A nanobody against a DsrE family protein

The binder covers a patch of a DsrE family protein formed by two helical segments, the glycine-containing turns that follow them and parts of the neighbouring strands. Small hydrophobic side chains and exposed backbone lie at its centre, with charged residues around them. The structures and binding effects described here all come from computation, with nothing measured.

Target: MANIFMKSSWGSDDPTRAAMVFGHGNALARAGHSIRIFLVGEAAPLAIEAVRASLFPVGWPSLAEQWRECVALGVDILVCDACRQARGVTPESIKDSGARIGTPADFVAGVEWSDKIVAE

Starting nanobody: QWQLVESGGGLVQAGGSLRLSCTASGFTISDYMTAWYRQTAGNEREWVAFILSSGKTYYAKSVKGRFTISRDNAKNTVYLQMNSLKPEDTAVYYCATQDNTSDGTRRLHWGQGTPVTVSS

In silico complex, binder last:
């Protein structure tokens, strides 16, 4: 069992890469690890259900399906506060997605909490 | 002490219905995400439905339209209404609630499970 901090900046700009952090997070959570995913930049709008429902990775399950799996497995998803504000992602959308808002202090805390870091 | 107790499982014919209950003690269930899982012999637990603290609900593709998750805050209980049951729904059903540890790590807190058998 390890504490694993994961970071992704991919969203609508690359649906396959956007999905990888959730697919890998799910696999690691199923292996018994504690997973925290920090979404920055173009990944912040993934907290919007309509955005997740519109992204279809090549050769991977749908992003919406993988997000739901993360939430069900207890994966801790944080969305960068500055990034979500700049892109019009509301606190309500984030709460309804099962994620939470993350600040720079939360990023530092996540790195310090972790045993391993995975960046997509 | 956090406790979750499942009830309502049993034997039912295909096409029938069951309602599972997950009653919490030691905490307020509506403050947390609660999920139903199921497990067949030799397989990993798979999530079936979850309800967020906000009240928003999500379903696995295999049960969407047939199962309904709900919460009664006065009874501190989460339900899974299972309609149009199929033999493939035969499993042990577990409820789990996300718990935040003192170090900020999310962990699932599990009930004991309730068996459901759907005969053809």
């Amino acid at each position: 069992m390890a504490n694993i901090f994961m970071k992704s900046s991919w969203g609508s700009d690359d649906p396959t890469r956007a999905a990888m952090v959730f697919g890998h997070g799910n696999a690691l959570a199923r292996a018994g690890h504690s997973i925290r995913i920090f979404l920055v930049g173009e990944a912040a709008p993934l907290a919007i259900e309509a955005v997740r429902a519109s992204l279809f990775p090549v050769g991977w399950p749908s992003l919406a399906e993988q997000w739901r799996e993360c939430v069900a497995l207890g994966v801790d998803i944080l969305v960068c506060d500055a990034c979500r504000q700049a892109r019009g992602v509301t606190p309500e959308s984030i709460k309804d997605s099962g994620a939470r808002i993350g600040t720079p202090a939360d990023f530092v805390a996540g790195v310090e909490w972790s045993d391993k870091i995975v960046a997509e | 002490q956090w406790q979750l107790v499942e009830s309502g499982g049993g034997l039912v014919q295909a096409g029938g219905s069951l309602r599972l209950s997950c009653t919490a003690s030691g905490f307020t269930i509506s403050d947390y995400m609660t999920a139903w899982y199921r497990q067949t012999a030799g397989n990993e637990r798979e999530w079936v439905a979850f309800i967020l603290s906000s009240g928003k609900t999500y379903y696995a593709k295999s049960v969407k339209g047939r199962f309904t998750i709900s919460r009664d805050n006065a009874k501190n209980t989460v339900y899974l209404q299972m309609n149009s049951l199929k033999p493939e729904d035969t499993a042990v059903y577990y409820c789990a609630t996300q718990d935040n540890t003192s170090d900020g790590t999310r962990r699932l807190h599990w009930g004991q499970g309730t068996p459901v058998t759907v005969s053809s």

Numbering is sequential along each chain and follows no antibody scheme. At the start, binder M33, Y37, W47 and F50 cover the target helix carrying R68, V71 and A72. CDR2 lies against target K95, D96 and G98, while CDR3 reaches R36, D76 and W113. Each candidate makes substitutions in the binder and is compared with the working design, the best so far.

1. Q98N with T105V is predicted to destabilize the complex. In CDR3, Q98 hydrogen-bonds to the backbone of target V71 and rests against G74, while T105 hydrogen-bonds to target W113. Asparagine has less reach and valine lacks a hydroxyl, so either bond could suffer, but the candidate cannot be placed reliably. The start remains the working design.

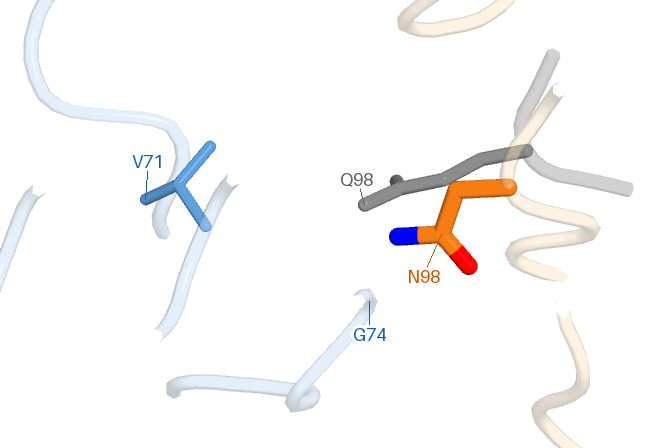
Q98N near target V71 and G74, with the old side chain gray, the new one orange and target residues blue. Only one of the repeated predictions is pictured each time, with dashes for its possible hydrogen bonds; a bond that most other predictions lack is treated as absent in the text.

2. With Y58K and R106L in place, the binder is expected to bind far worse. Y58 in CDR2 lies against target R68 and hydrogen-bonds to the D96 backbone; R106 in CDR3 forms a salt bridge with target D76. No dependable pose emerges. Losing the bridge and bringing a positive charge toward R68 could both contribute, and neither substitution is kept.

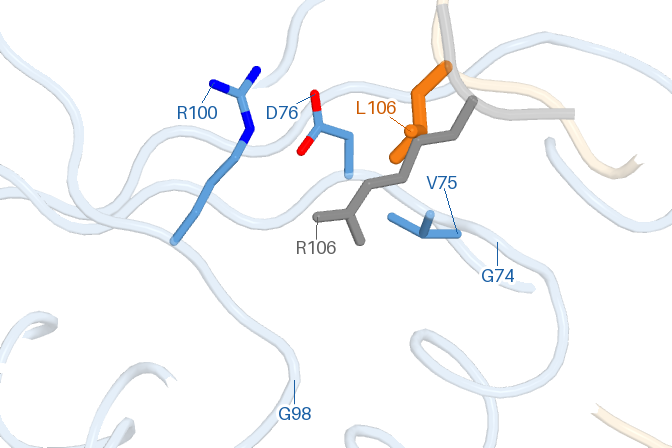
R106L beside target D76 and R100.

3. Introduced into the working design, Y58D and T105V produce about no net change in predicted binding. D58 trades the hydrogen bond to target D96 for a salt bridge with R68, and V105 only grazes target S34 and W113. Binder E44 also loses its bridge to target R30, and binder W47 its hydrogen bond to E69. The new charge pair may offset these losses. The working design stands.

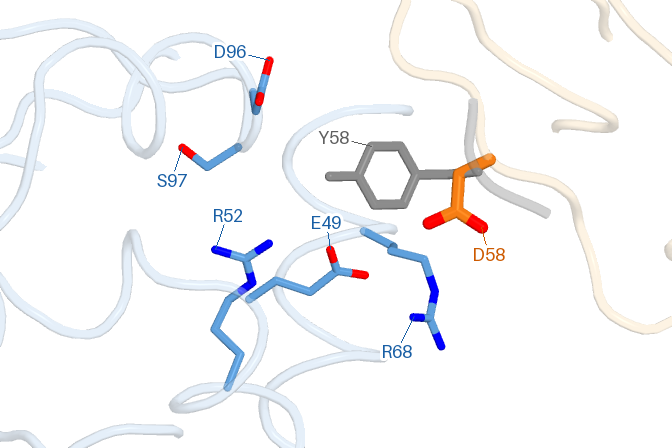
Y58D with target R68 and D96.

4. S53Y with K56Y greatly destabilizes the modelled complex. In CDR2, S53 just brushes target K95, while K56 bridges to target E49 and contacts D96. Two aromatic rings may crowd this loop while removing a charge pair, though their placement is uncertain. Both are dropped.

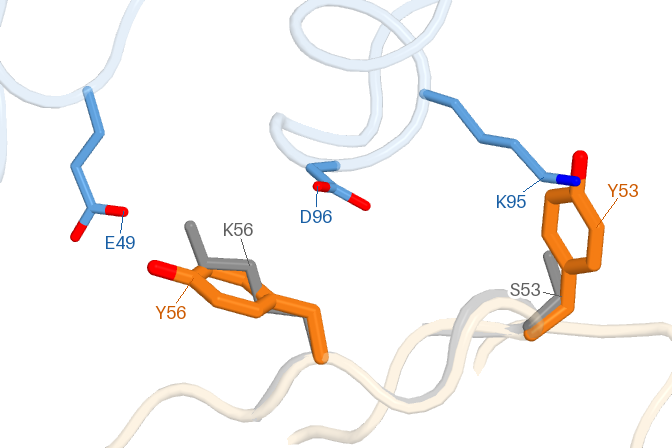
S53Y and K56Y laid onto the earlier pose, near target E49, K95 and D96.

5. With D103N and G104D, the binder is expected to bind about the same. CDR3 position 103 stays at the fringe of target R36 and W113, and position 104 loses its backbone hydrogen bond to R36. Binder S54 and L108 gain contact with target D96 and G74 respectively, while binder E44, W47 and Y58 give up interactions. These shifts may cancel, and the pair is not adopted.

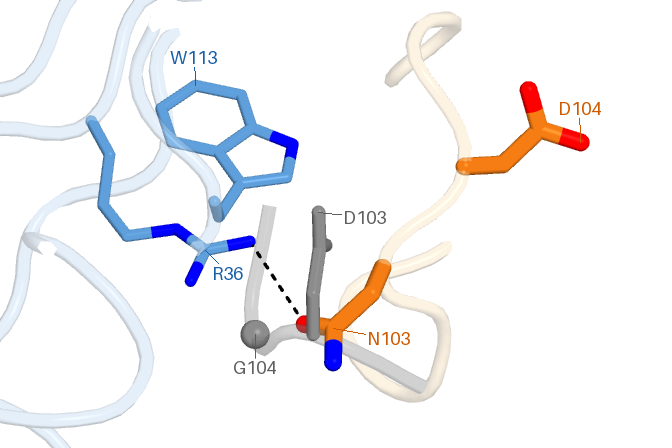
D103N and G104D near target R36 and W113, with the old binder laid onto the new pose.

6. Introducing L52S and R106N produces a large loss in predicted binding. L52 in CDR2 sits against target D96 and G98. Serine offers less surface there, and asparagine cannot replace the salt bridge to target D76. With no trustworthy pose and both changed together, the cause stays open. Neither is retained.

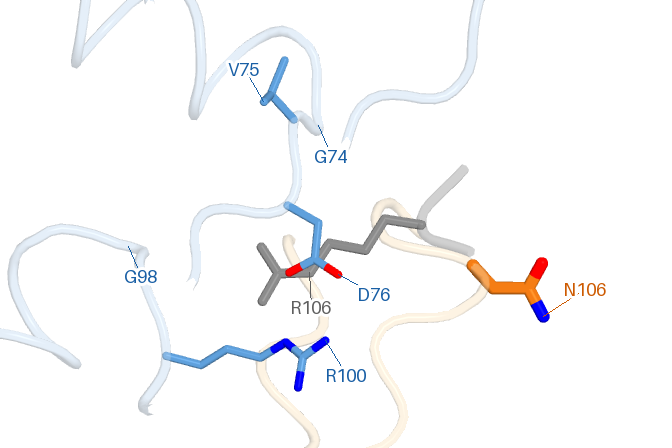
R106N near target G74, D76 and R100.

7. K56V with D103M is computed to destabilize the complex. Valine removes the charge that pairs with target E49, and methionine puts a hydrophobic group at the polar margin near target R36. Either might matter, but the new contacts are unresolved. The working design is unchanged.

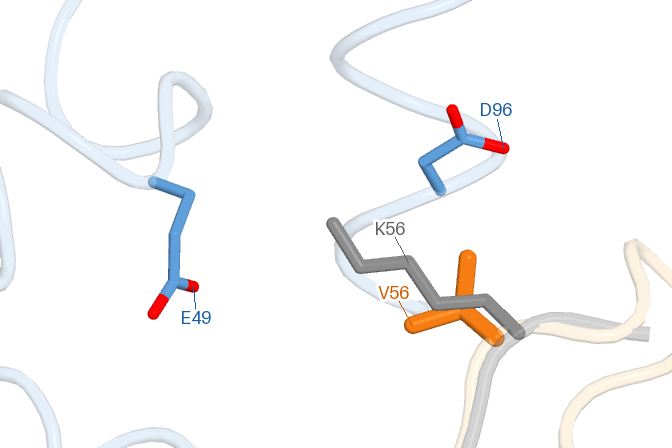
K56V with target E49 and D96.

8. With R106I alone, the binder is expected to bind far worse, and the substitution is dropped. Although no reliable pose results, this candidate isolates position 106. The likely reason is that a branched, uncharged side chain leaves target D76 without its salt-bridge partner.

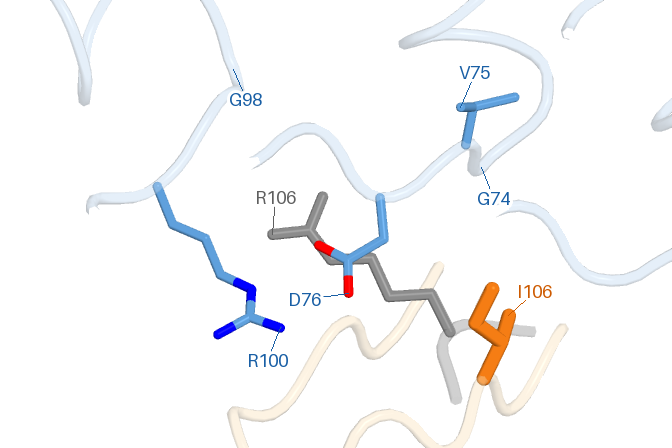
R106I laid onto the earlier pose, beside target D76 and R100.

9. Introduced together, L52Y and G104E produce a loss in predicted binding. Tyrosine may be too bulky for the leucine's place against target D96 and G98, and glutamate may disturb the glycine's backbone bond to target R36. The model is too uncertain to distinguish these, and neither is kept.

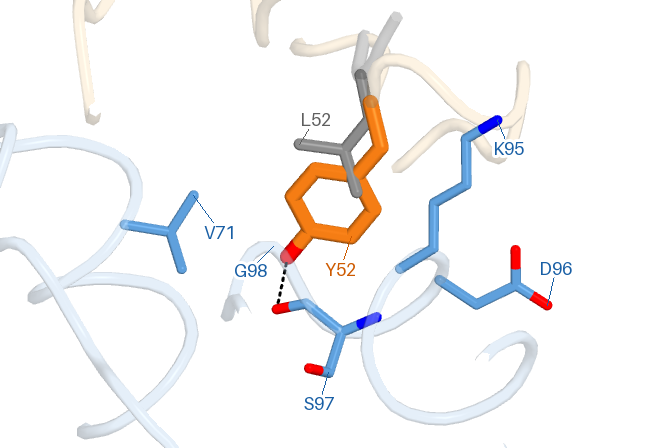
L52Y near target V71, D96 and G98.

10. S54Q strongly destabilizes the predicted complex and is set aside. S54 fits against target K95 from CDR2. The glutamine variant has no settled placement, but so large an effect from one polar substitution suggests limited room, or a loop shape that needs a small residue.

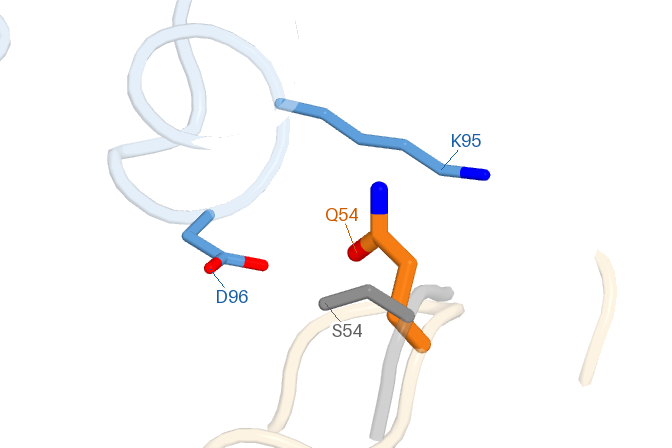
S54Q beside target K95 and D96.

11. With N100L in place, the binder is expected to bind better. This CDR3 position makes no consistent target contact before or after, so the contacts do not explain the gain. An effect on loop conformation is possible. N100L enters the working design.

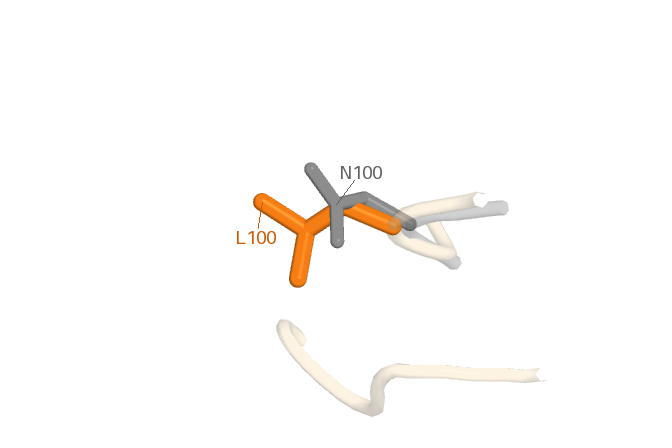
N100L, with no target residue close enough to draw.

12. Added to that design, D99M produces a gain in predicted binding and is carried forward. Neither residue holds a steady contact with the target, so the cause is again unclear. Replacing a charge with a hydrophobic side chain may help organize CDR3.

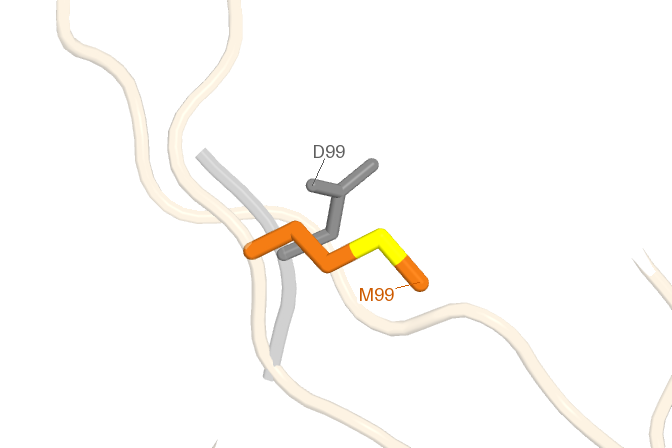
D99M, with no target residue within drawing range.

13. L52E with G104S greatly destabilizes the modelled complex. Glutamate would bring a negative charge to where leucine meets target D96, making repulsion plausible, and serine could alter the backbone that bonds to target R36. Both readings are inferences without a firm pose, and the pair is discarded.

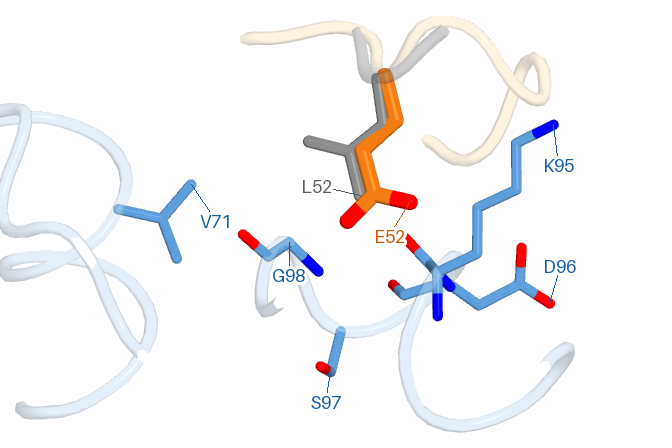
L52E laid onto the earlier pose, near target D96 and G98.

14. With Y58H and Q98Y, the binder is expected to bind far worse. H58 still meets target R68 but lacks the bond to the D96 backbone, and binder L52 loses contact with D96. Y98 keeps the backbone bond to target V71 and adds others to L73 and G74. Those additions do not rescue the candidate, perhaps because accommodating the ring displaces CDR2. Neither substitution is kept.

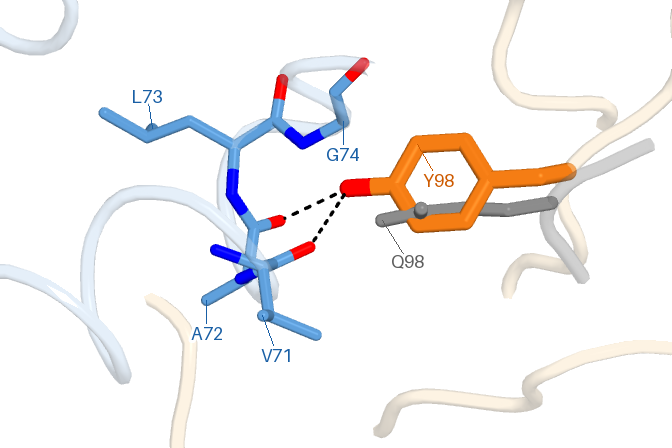
Q98Y with target V71, A72, L73 and G74.

15. Introducing L52A and R106F produces a large predicted loss in binding. Alanine would cover less of target D96 and G98, and phenylalanine cannot form the salt bridge with target D76. The pose is undetermined, but the result agrees with the other uncharged replacements at 106. The working design stands.

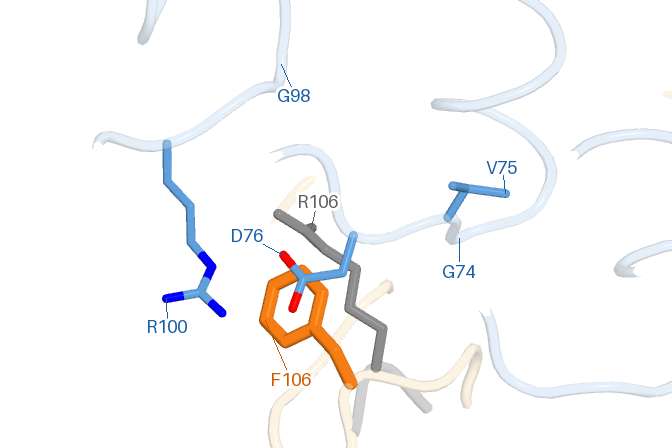
R106F near target G74, D76 and R100.

16. Y58G with T101D is predicted to stabilize the complex, and both are adopted. G58 only skims target R68 and loses the bond to D96, while CDR3 position 101 has no lasting contact in either form. Binder W47, S54 and R106 gain contact with target E69, D96 and R100 respectively; binder L52 leaves D96, and K56 loses its bridge to E49. Removing the ring may let the interface resettle, but neither substitution can be credited alone.

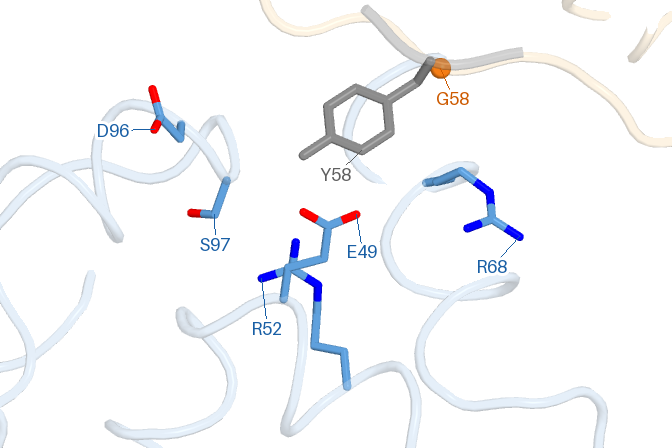
Y58G near target E49, R68 and D96.

17. With F50R, the binder is expected to bind far worse. F50 in CDR2 lies against target R68 and V71 on the central helix. The variant cannot be positioned with confidence, but arginine probably sacrifices hydrophobic packing and sets a like charge beside R68. F50 stays.

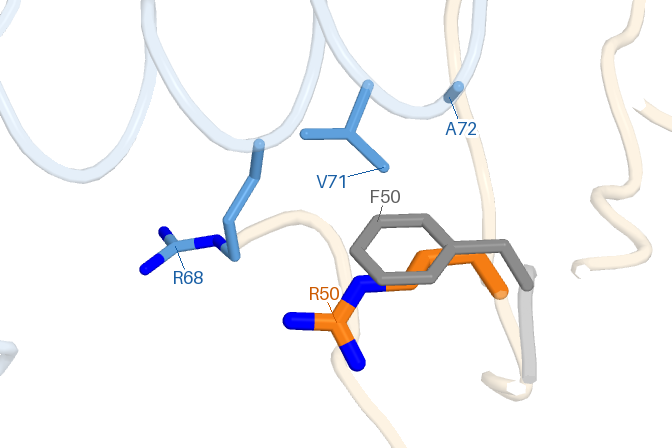
F50R with target R68, V71 and A72.

18. Introduced into the working design, R106K and L108H produce a gain in predicted binding. K106 keeps the salt bridge with target D76, touches G74 and no longer sits close to the positive R100. H108 keeps contact with target L73, gives up G74 and hydrogen-bonds to the A72 backbone. Binder Q98 shifts its backbone bonding from target G74 to V71 and A72. Less repulsion and better hydrogen bonding may both help, and both substitutions are kept.

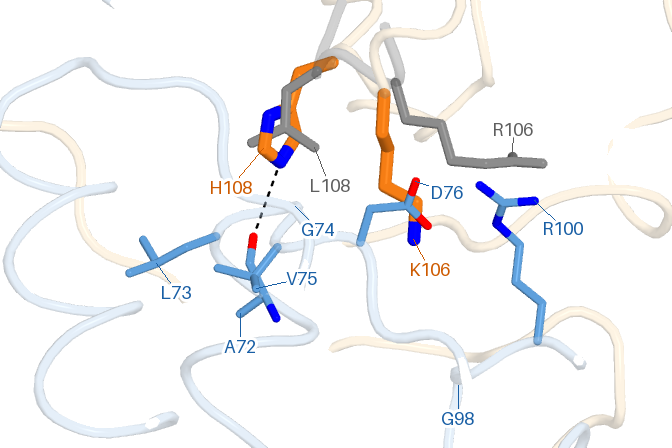
R106K and L108H with target A72, L73, G74, D76 and R100.

19. F50Q with S54E strongly destabilizes the computed complex and is not adopted. Glutamine removes the ring that meets target R68 and V71. S54 by now contacts target K95 and hydrogen-bonds to D96, where a longer, acidic side chain could be crowded or repelled. No credible pose is available to check either idea.

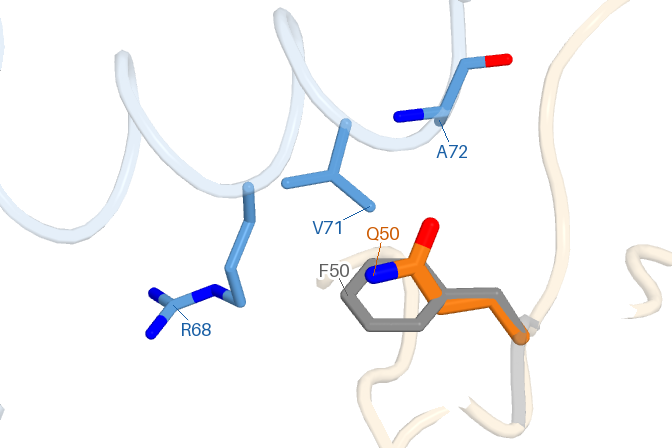
F50Q laid onto the earlier pose, near target R68, V71 and A72.

The best design is candidate 18, which carries Y58G, D99M, N100L, T101D, R106K and L108H. It ranks far above the start in predicted binding, and its interface is modelled with confidence.

Final nanobody: QWQLVESGGGLVQAGGSLRLSCTASGFTISDYMTAWYRQTAGNEREWVAFILSSGKTGYAKSVKGRFTISRDNAKNTVYLQMNSLKPEDTAVYYCATQMLDSDGTKRHHWGQGTPVTVSS

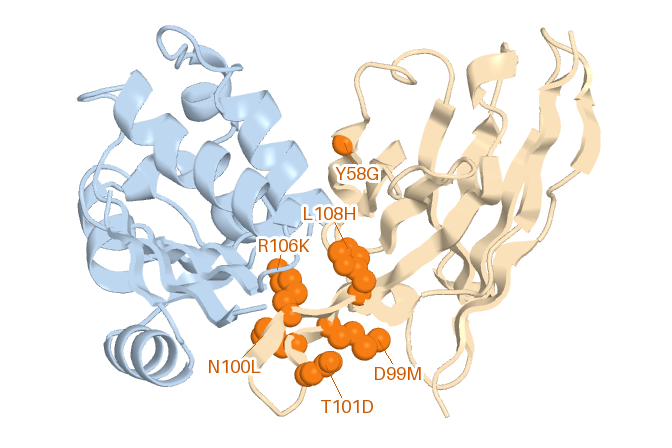
The whole final complex, with the target pale blue, the binder pale orange and side chains that differ from the start as orange spheres.

The predictions favor a binder that covers the target's R68–A72 helix with hydrophobic and aromatic residues: M33, W47 and F50. Binder Y37, Q98 and H108 hydrogen-bond to the exposed backbone at the end of that helix, and binder K61 pairs with target E65. Against target K95–G98, they favor leucine at 52 and a small serine at 54. Target D76 calls for a positive residue at binder position 106, with lysine ranking best in company with H108.

At the edge, binder G104 and T105 bond to target R36 and W113, though each can change in a pair with little net predicted effect. Position 58 need not be aromatic. Hydrophobic residues are favored at 99 and 100 for unclear reasons, although binder L100 does reach target R100 in the final model. The clearest things to avoid are an uncharged residue at 106, arginine at 50 and a longer side chain at 54. Replacing L52 or Q98 also looks unfavorable, but that evidence comes only from paired substitutions.